VHH mutants against an excisionase family DNA binding protein

One leucine on a helix of the target touches all three CDR loops of the binder at once, so much of this interface is a question of what fits around it. The target is the excisionase family DNA binding protein from Micromonosporaceae, and the binder is a nanobody (VHH). Every structure and every outcome on this page is computed; nothing here has been measured.

Target sequence: METQSQDFVYTVAEAARQLKIGRTAMYELVMSGQVRSVTIGRSRRVPAKCIAEYLTQLLEQPADVPAAA

Starting binder, the first reference: QVQLQESGGGLVQAGGSLRLSCAGSGRTSSIVARAWFRQAPGKEREFVSSIILTDGTTVYRDSVKGRFTIARDNAANAVYLQMNSLKPEDTAVYYCAALSLSSRKRYWGQGTQVTVSS

Structure prediction before any mutation:
């Protein structure tokens, strides 16, 4: 699976806005490693590619729960 | 609730092109990603392509990269899959999907048949 993505790198707060979740939830995803991040200097950043990979993984999970109408 | 409806499938000769559409309706404000999957007879459903609705970032299955293009029209609540250079192995029912991360729900359409003859 190959990612074609924007080259943007987000702060954790910006990433939360992209995923439409709270900042605390985004921080948990980053610190648990579910969303990969990088350190640039002393700042933790979330590349757009890493967000896209995470969301694609969620879409691909073997779902036992049918989609709600 | 979110409803998805695919259209644009059909029969096409190898080397040809088709454009699939997926219309979304309902409470779509929490949807962060849309995707296309496909399922050929006797095989498991497989990922084809996805797009992140907020920043436009795309992901493709390796076997379709360079031939398929996913696109969005957020105003119309629609996504598209432009399929070029089609091969018989692309024959499948194509499904669109939507993801709400905040509710952890995935939504599926009913599927549209794509048949590529040699």
């Amino acid at each position: 699976m190959e990612t074609q993505s924007q080259d943007f790198v987000y702060t954790v707060a910006e990433a939360a806005r992209q995923l439409k979740i709270g900042r605390t939830a985004m921080y948990e995803l980053v610190m648990s490693g579910q969303v990969r991040s990088v350190t640039i200097g002393r700042s933790r950043r979330v590349p757009a590619k890493c967000i896209a990979e995470y969301l694609t993984q969620l879409l691909e999970q073997p779902a036992d729960v049918p989609a709600a109408a | 609730q979110v409803q998805l409806q695919e259209s644009g499938g059909g029969l096409v000769q190898a080397g040809g092109s088709l454009r699939l559409s997926c219309a979304g309706s309902g409470r779509t404000s929490s949807i962060v990603a849309r995707a296309w999957f496909r399922q050929a007879p006797g095989k498991e459903r497989e990922f084809v392509s996805s797009i992140i609705l907020t920043d436009g970032t795309t992901v493709y299955r390796d076997s379709v990269k360079g031939r398929f293009t996913i696109a969005r029209d957020n105003a119309a609540n629609a996504v598209y899959l432009q399929m070029n250079s089609l091969k018989p192995e692309d024959t499948a029912v194509y499904y669109c999907a939507a993801l709400s991360l905040s509710s952890r729900k995935r939504y599926w359409g009913q599927g549209t048949q794509v048949t590529v003859s040699s």

Numbering runs sequentially along each chain and is not an antibody scheme. The central leucine is the target's L55. In the starting model, the binder's V32 and A33 (CDR1), I52 (CDR2), and L99 and L101 (CDR3) all pack against it. Around this greasy centre, binder T54 and D55 hydrogen-bond to the target's Q18 and Y10, and R106 bonds to backbone near the end of the helix. All mutations below are in the binder, and each mutant is compared with the reference of the moment.

The first mutant combines V32->I, G56->A, T57->S and S102->L. V32 packs on the target's L19, K20 and L55, and T57 on S5 and A52; G56 and S102 only graze the surface. The mutant is predicted to destabilize the complex, so the reference stays. I32 keeps the contacts of V32, but S57 merely brushes its neighbours and L102 finds no steady partner. The smaller serine probably gives up useful packing.

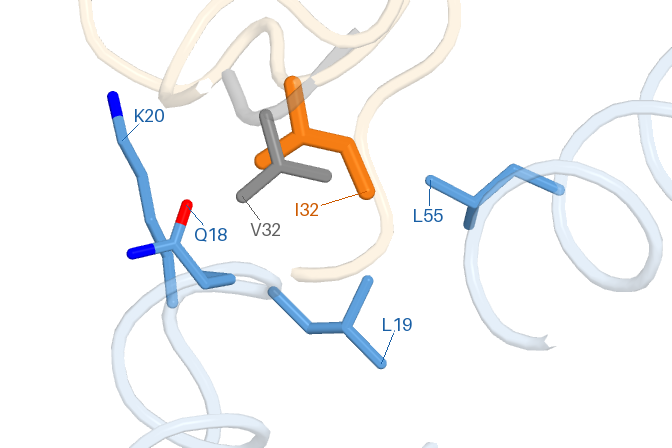
V32->I beside target residues Q18, L19, K20 and L55 (blue), with the old side chain in gray and the new one in orange. Each close-up shows one of several predicted models, with close polar atoms joined by dashes; the discussion ignores those that don't recur across predictions.

Next come S29->R, S50->A, T57->I and L99->E. S29 in CDR1 bonds to K20 through its backbone, S50 in CDR2 hydrogen-bonds to T56, T57 packs on S5 and A52, and L99 in CDR3 lies on L55, L58 and L59. This one scores below the reference, which is kept. R29 holds its backbone bond, A50 loses the bond to T56, I57 moves to Q6, and E99 no longer packs on L55 as the whole pose shifts. A charge among leucines is a likely part of the cost.

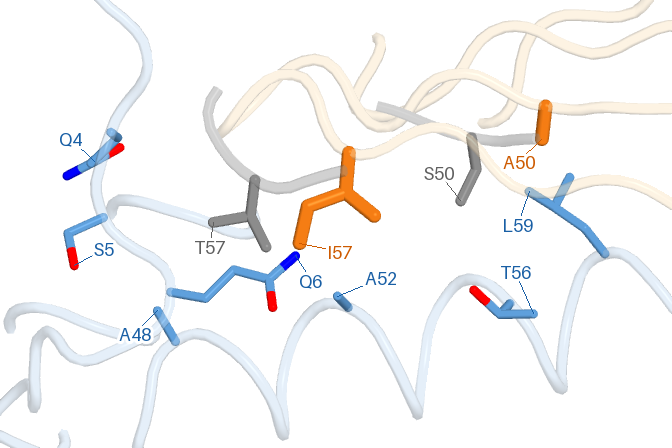
T57->I and S50->A, with target residues Q4, S5, Q6, A48, A52, T56 and L59.

V32->A, T58->V, L101->Y and Y107->K are then made together. V32 packs on L19, K20 and L55; T58 in CDR2 hydrogen-bonds with Q4; L101 in CDR3 packs on L19, I21, Y54 and L55; Y107 has no steady contact. The complex is predicted to be destabilized by a large margin, and the reference does not change. The model settles on no reliable placement, so there are no new contacts to interpret. Shrinking one greasy contact and enlarging another may both hurt, but nothing here separates them.

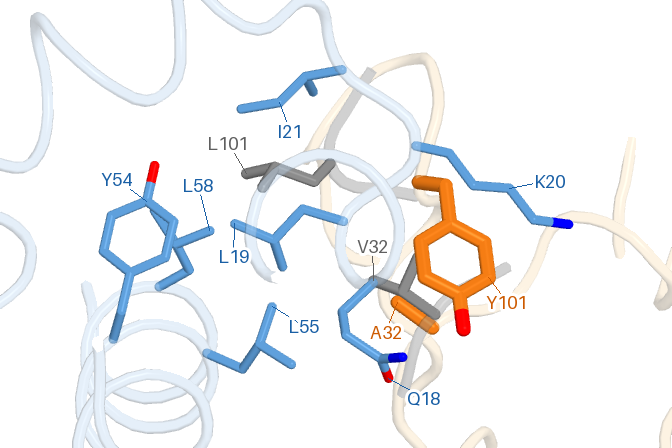
L101->Y and V32->A, with target residues Q18, L19, K20, I21, Y54, L55 and L58.

A33->V and L101->V form a simpler pair. A33 in CDR1 packs on L55, and L101 covers L19, I21, Y54 and L55. The mutant scores level with the reference and is not carried forward. V33 gains L59, while V101 keeps only L19 and I21, and S50 loses its bond to T56. Larger at one position and smaller at the other, the changes may roughly cancel.

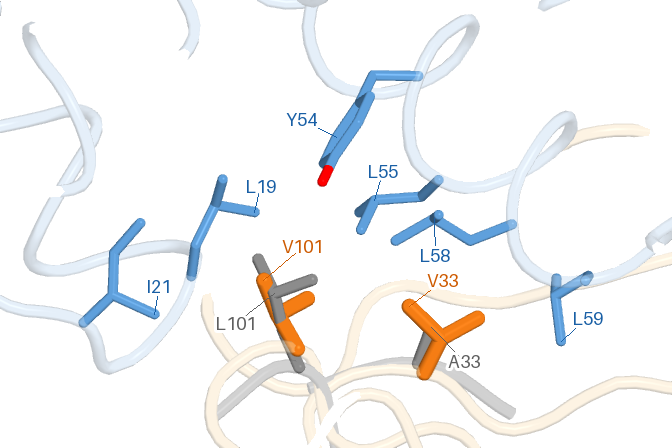
L101->V and A33->V, with target residues L19, I21, Y54, L55, L58 and L59.

G56->S and K105->L change two residues with little to lose: G56 in CDR2 grazes Q6, and K105 in CDR3 has no steady contact. Even so, the pair scores below the reference, which remains. Neither new side chain settles on the target. Nearby, T54 loses its bond to the backbone of Q18 and V59 its packing on A52; why these mutations would cause that is not clear from the contacts.

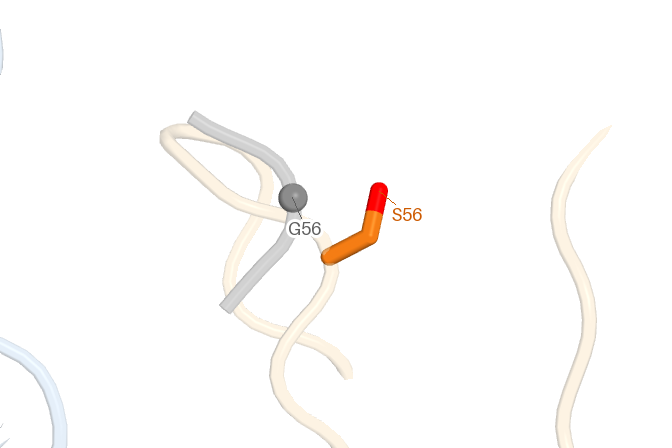
G56->S, with no target residue close enough to be drawn.

In the mutant with S29->D, I31->V, L101->V and R106->K, S29 starts with its backbone bond to K20, I31 grazes K20, L101 packs on L19, I21, Y54 and L55, and R106 hydrogen-bonds to the backbone of L59 and Q61. It is predicted to stabilize the complex and becomes the new reference. D29 keeps the backbone bond, V31 still grazes K20, and V101 narrows to I21. K106 bonds to the backbone of L58, Q61 and A63 while packing on L59. That wider polar reach may help, though the four mutations are not separated.

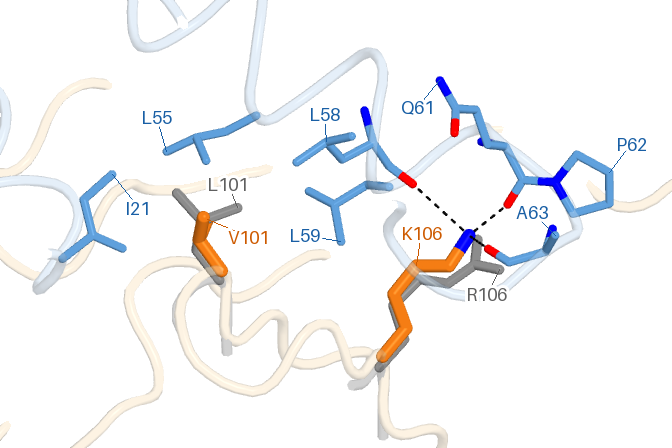
R106->K and L101->V, with target residues I21, L55, L58, L59, Q61, P62 and A63.

S30->E and K105->M sit at the rim. S30 in CDR1 brushes K20, and K105 brushes D64 and V65. The result is no real change, and the reference stands. E30 still only brushes K20 and M105 touches nothing steadily, which fits two positions that carry little of this interface.

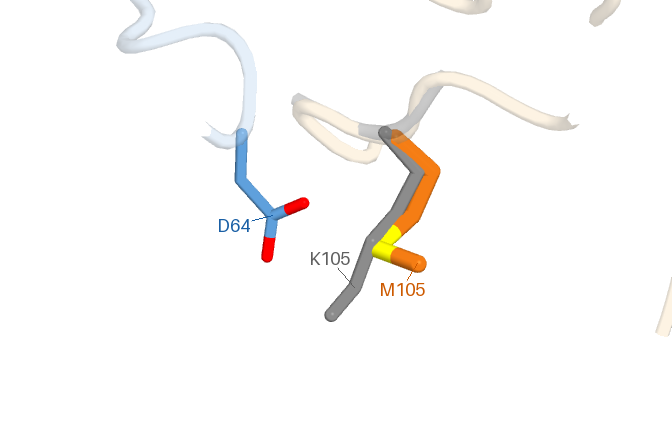
K105->M, with target residue D64.

L99->V and K106->E both fall in CDR3. L99 packs on L55, L58 and L59; K106 makes the three backbone bonds described above and packs on L59. The pair is predicted to destabilize the complex, leaving the reference in place. V99 reaches only L59, and E106 keeps its packing but none of the bonds. A shorter side chain and a reversed charge both plausibly cost something.

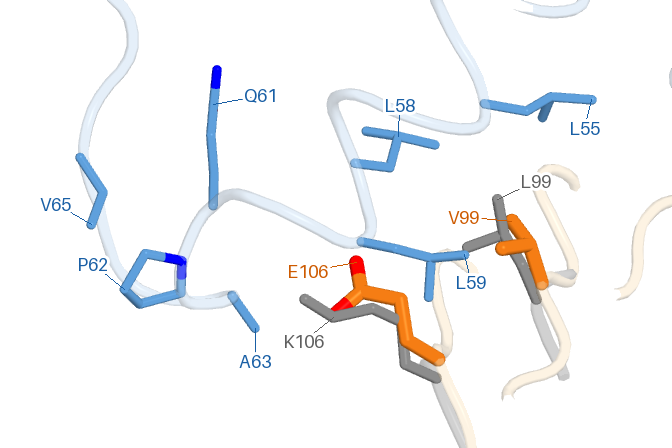
K106->E and L99->V, with target residues L55, L58, L59, Q61, P62, A63 and V65.

S50->I, D55->W, T58->I and L99->Q follow. S50 now grazes T56 and L59, D55 hydrogen-bonds to Y10, T58 pairs with Q4 through the backbone, and L99 packs on its three leucines. Again the score falls below the reference, which is retained. I50 packs on L55 and W55 on Y10 and Q18, but I58 loses its pairing and Q99 its hold on L55. A polar side chain among leucines is one likely fault.

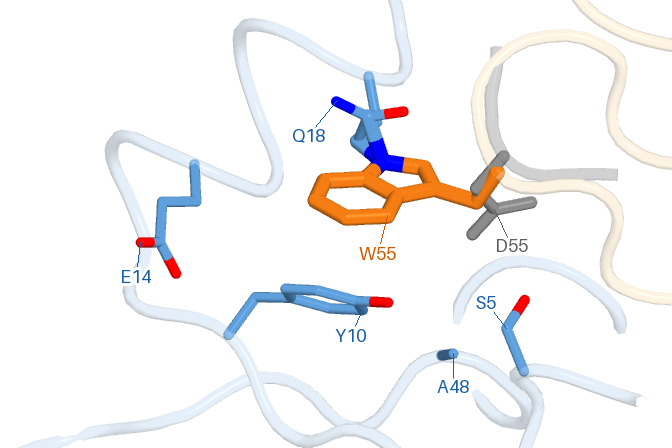
D55->W, with target residues S5, Y10, E14, Q18 and A48.

T54->N and D55->Y test the polar edge of CDR2. T54 hydrogen-bonds to both the side chain and the backbone of Q18 and packs on it; D55 bonds to Y10. The mutant scores below, and the reference holds. N54 keeps the side-chain bond but not the backbone one, while Y55 swaps its bond for packing on Y10 and Q18. Aromatic contact apparently does not repay the lost polar ones.

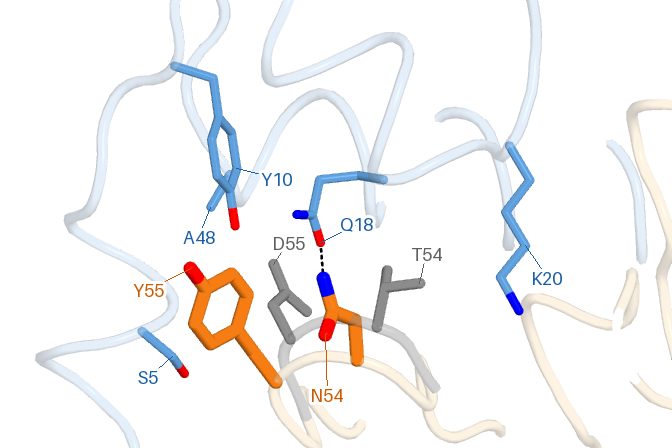
D55->Y and T54->N, with target residues S5, Y10, Q18, K20 and A48.

With V59->T and R104->F, the old residues are V59 in CDR2, packed on M1 and T3, and R104 in CDR3, which pairs with V65 through the backbone and packs on V65 and A67. The complex is predicted to be destabilized, so neither mutation is kept. T59 only grazes T56, and F104 has no steady contact. The more polar threonine probably suits the greasy spot less well, and the loss at F104 may weigh as much.

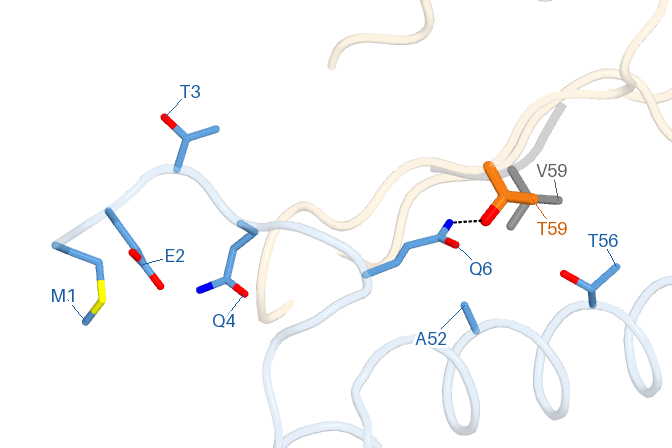
V59->T, with target residues M1, E2, T3, Q4, Q6, A52 and T56.

V32->Q, T54->W, D55->S and V59->Q replace four contact residues: V32 on L19, K20 and L55, T54 on Q18, D55 on Y10, and V59 on M1 and T3. The mutant scores below the reference, which stays. New contacts are plentiful: W54 bonds to Y10 and packs on Q18, L19, I51 and L55, and Q59 packs on A52 and bonds to T56. Yet Q32 holds only L19 and S55 holds nothing. Polar Q32 is probably a poor neighbour for L55.

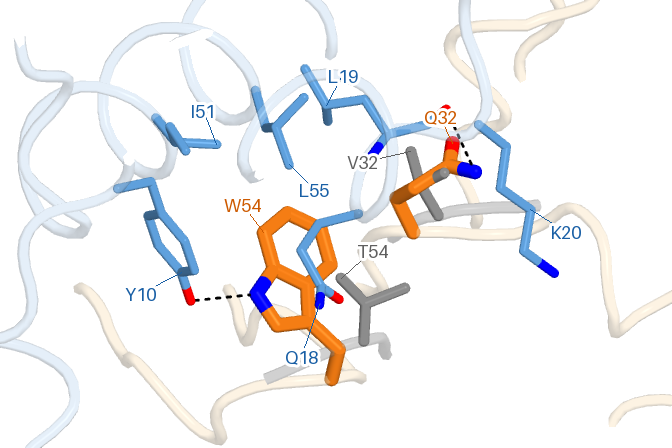
T54->W and V32->Q, with target residues Y10, Q18, L19, K20, I51 and L55.

V32->I returns, this time with S100->G. V32 packs on L19, K20 and L55, and S100 in CDR3 brushes V65. The pair is predicted to destabilize the complex, and the reference is unchanged. I32 repeats the contacts of V32 and G100 makes none, but the pose shifts and A35 loses L59. The extra bulk of isoleucine may crowd the site, though S100->G could equally be responsible.

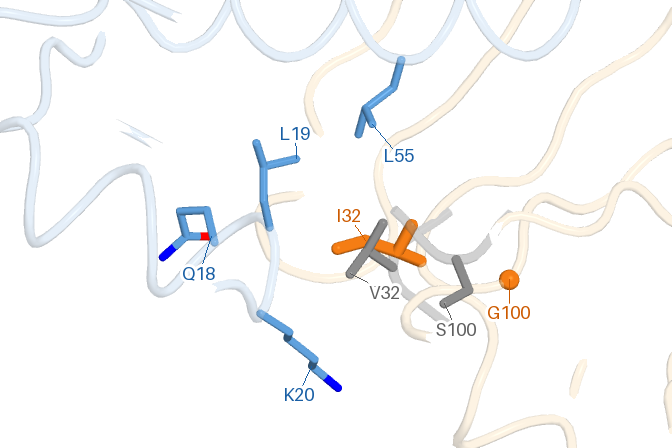
V32->I and S100->G, with target residues Q18, L19, K20 and L55.

I52->Y and V101->M both enlarge side chains at the centre. I52 packs on I51, A52 and L55, and V101 on I21. The outcome is below the reference, which carries on. M101 spreads over L19, I21, L58 and V65, but Y52 loses A52, and T54 loses its bond to the backbone of Q18. Tyrosine may simply be too large here; more contacts do not mean a better prediction.

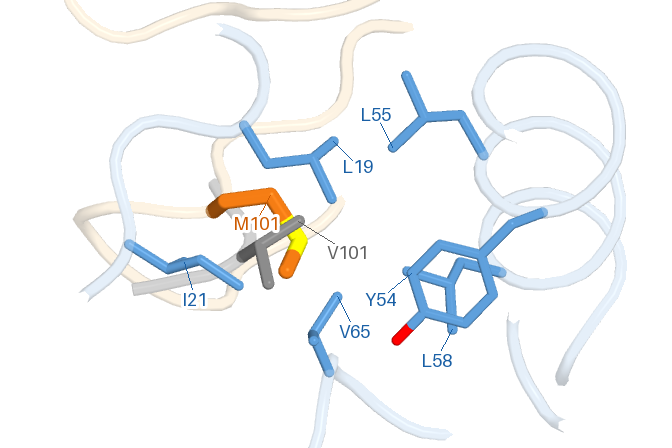
V101->M, with target residues L19, I21, Y54, L55, L58 and V65.

T57->V is paired with S103->R. T57 packs on S5, and S103 in CDR3 has no steady contact. The mutant is predicted to stabilize the complex and becomes the reference. V57 packs on Q6, the neighbouring T58 gains a backbone bond to Q6, and R103 still touches nothing steadily. The less polar valine may suit this edge better, but the pair is not separated.

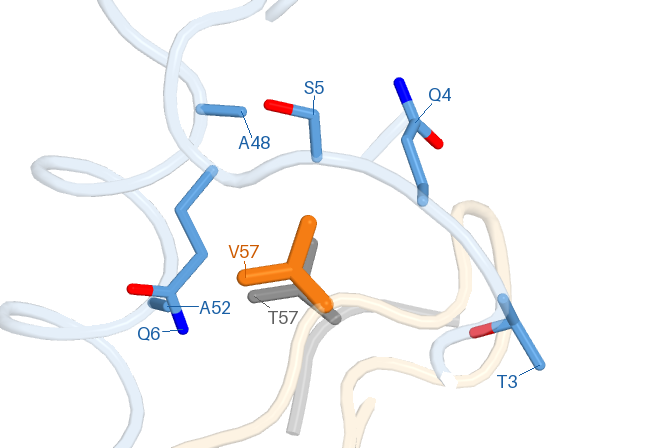
T57->V, with target residues T3, Q4, S5, Q6, A48 and A52.

D29->Y and I52->V change a residue that bonds to K20 through its backbone and one that packs on A52 and L55. The pair scores above the reference and replaces it. Y29 keeps the backbone bond and V52 keeps both packing partners, so the contacts do not explain the gain.

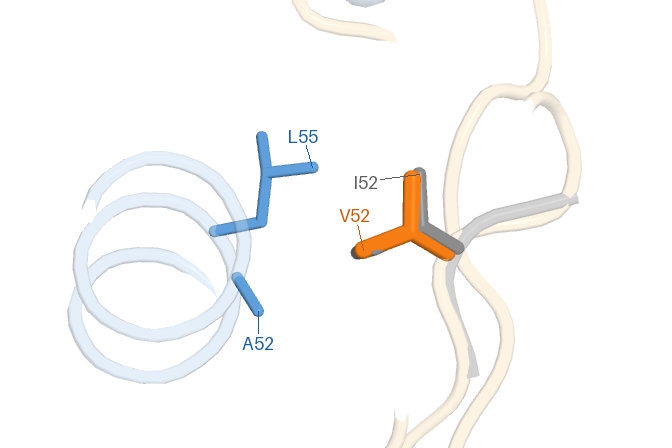
I52->V, with target residues A52 and L55.

That last reference is the best design overall, predicted to be far better than the start.

Final binder: QVQLQESGGGLVQAGGSLRLSCAGSGRTYSVVARAWFRQAPGKEREFVSSIVLTDGVTVYRDSVKGRFTIARDNAANAVYLQMNSLKPEDTAVYYCAALSVSRRKKYWGQGTQVTVSS

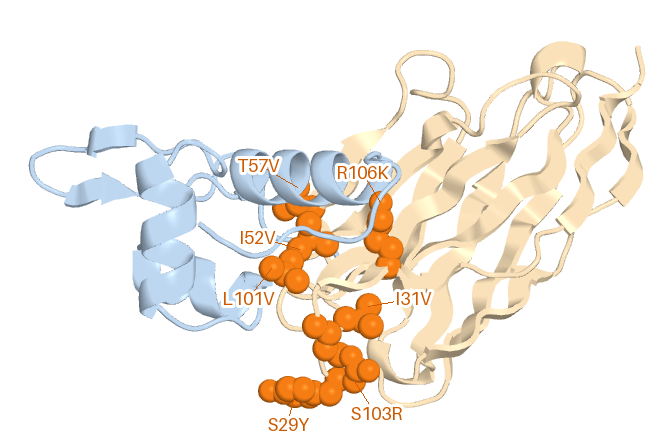
The whole final complex, with the target in pale blue, the binder in pale orange, and the side chains that differ from the start as orange spheres.

What this target wants, as far as the predictions go, is a compact greasy core with a polar rim. Around L55, they favor valine at 32 and leucine at 99: every replacement tried at either position came in a losing mutant, always alongside other mutations. Valine at 52 and 101 appears in gains, while tyrosine at either, or methionine at 101, appears only in losses. V59 is also best left greasy. On the rim, T54 and D55 are worth keeping for their bonds to Q18 and Y10, since aromatic replacements made new contacts without improving the score. Position 57 favors valine, although isoleucine lost in other company. Lysine at 106 suits the backbone at the helix end, and glutamate there is a poor bet. Position 29 bonds through its backbone, so its side chain looks freer, with tyrosine in the final design. Avoid charged or polar side chains against the leucines and bulk at 52, and do not count contacts as proof of a better binder.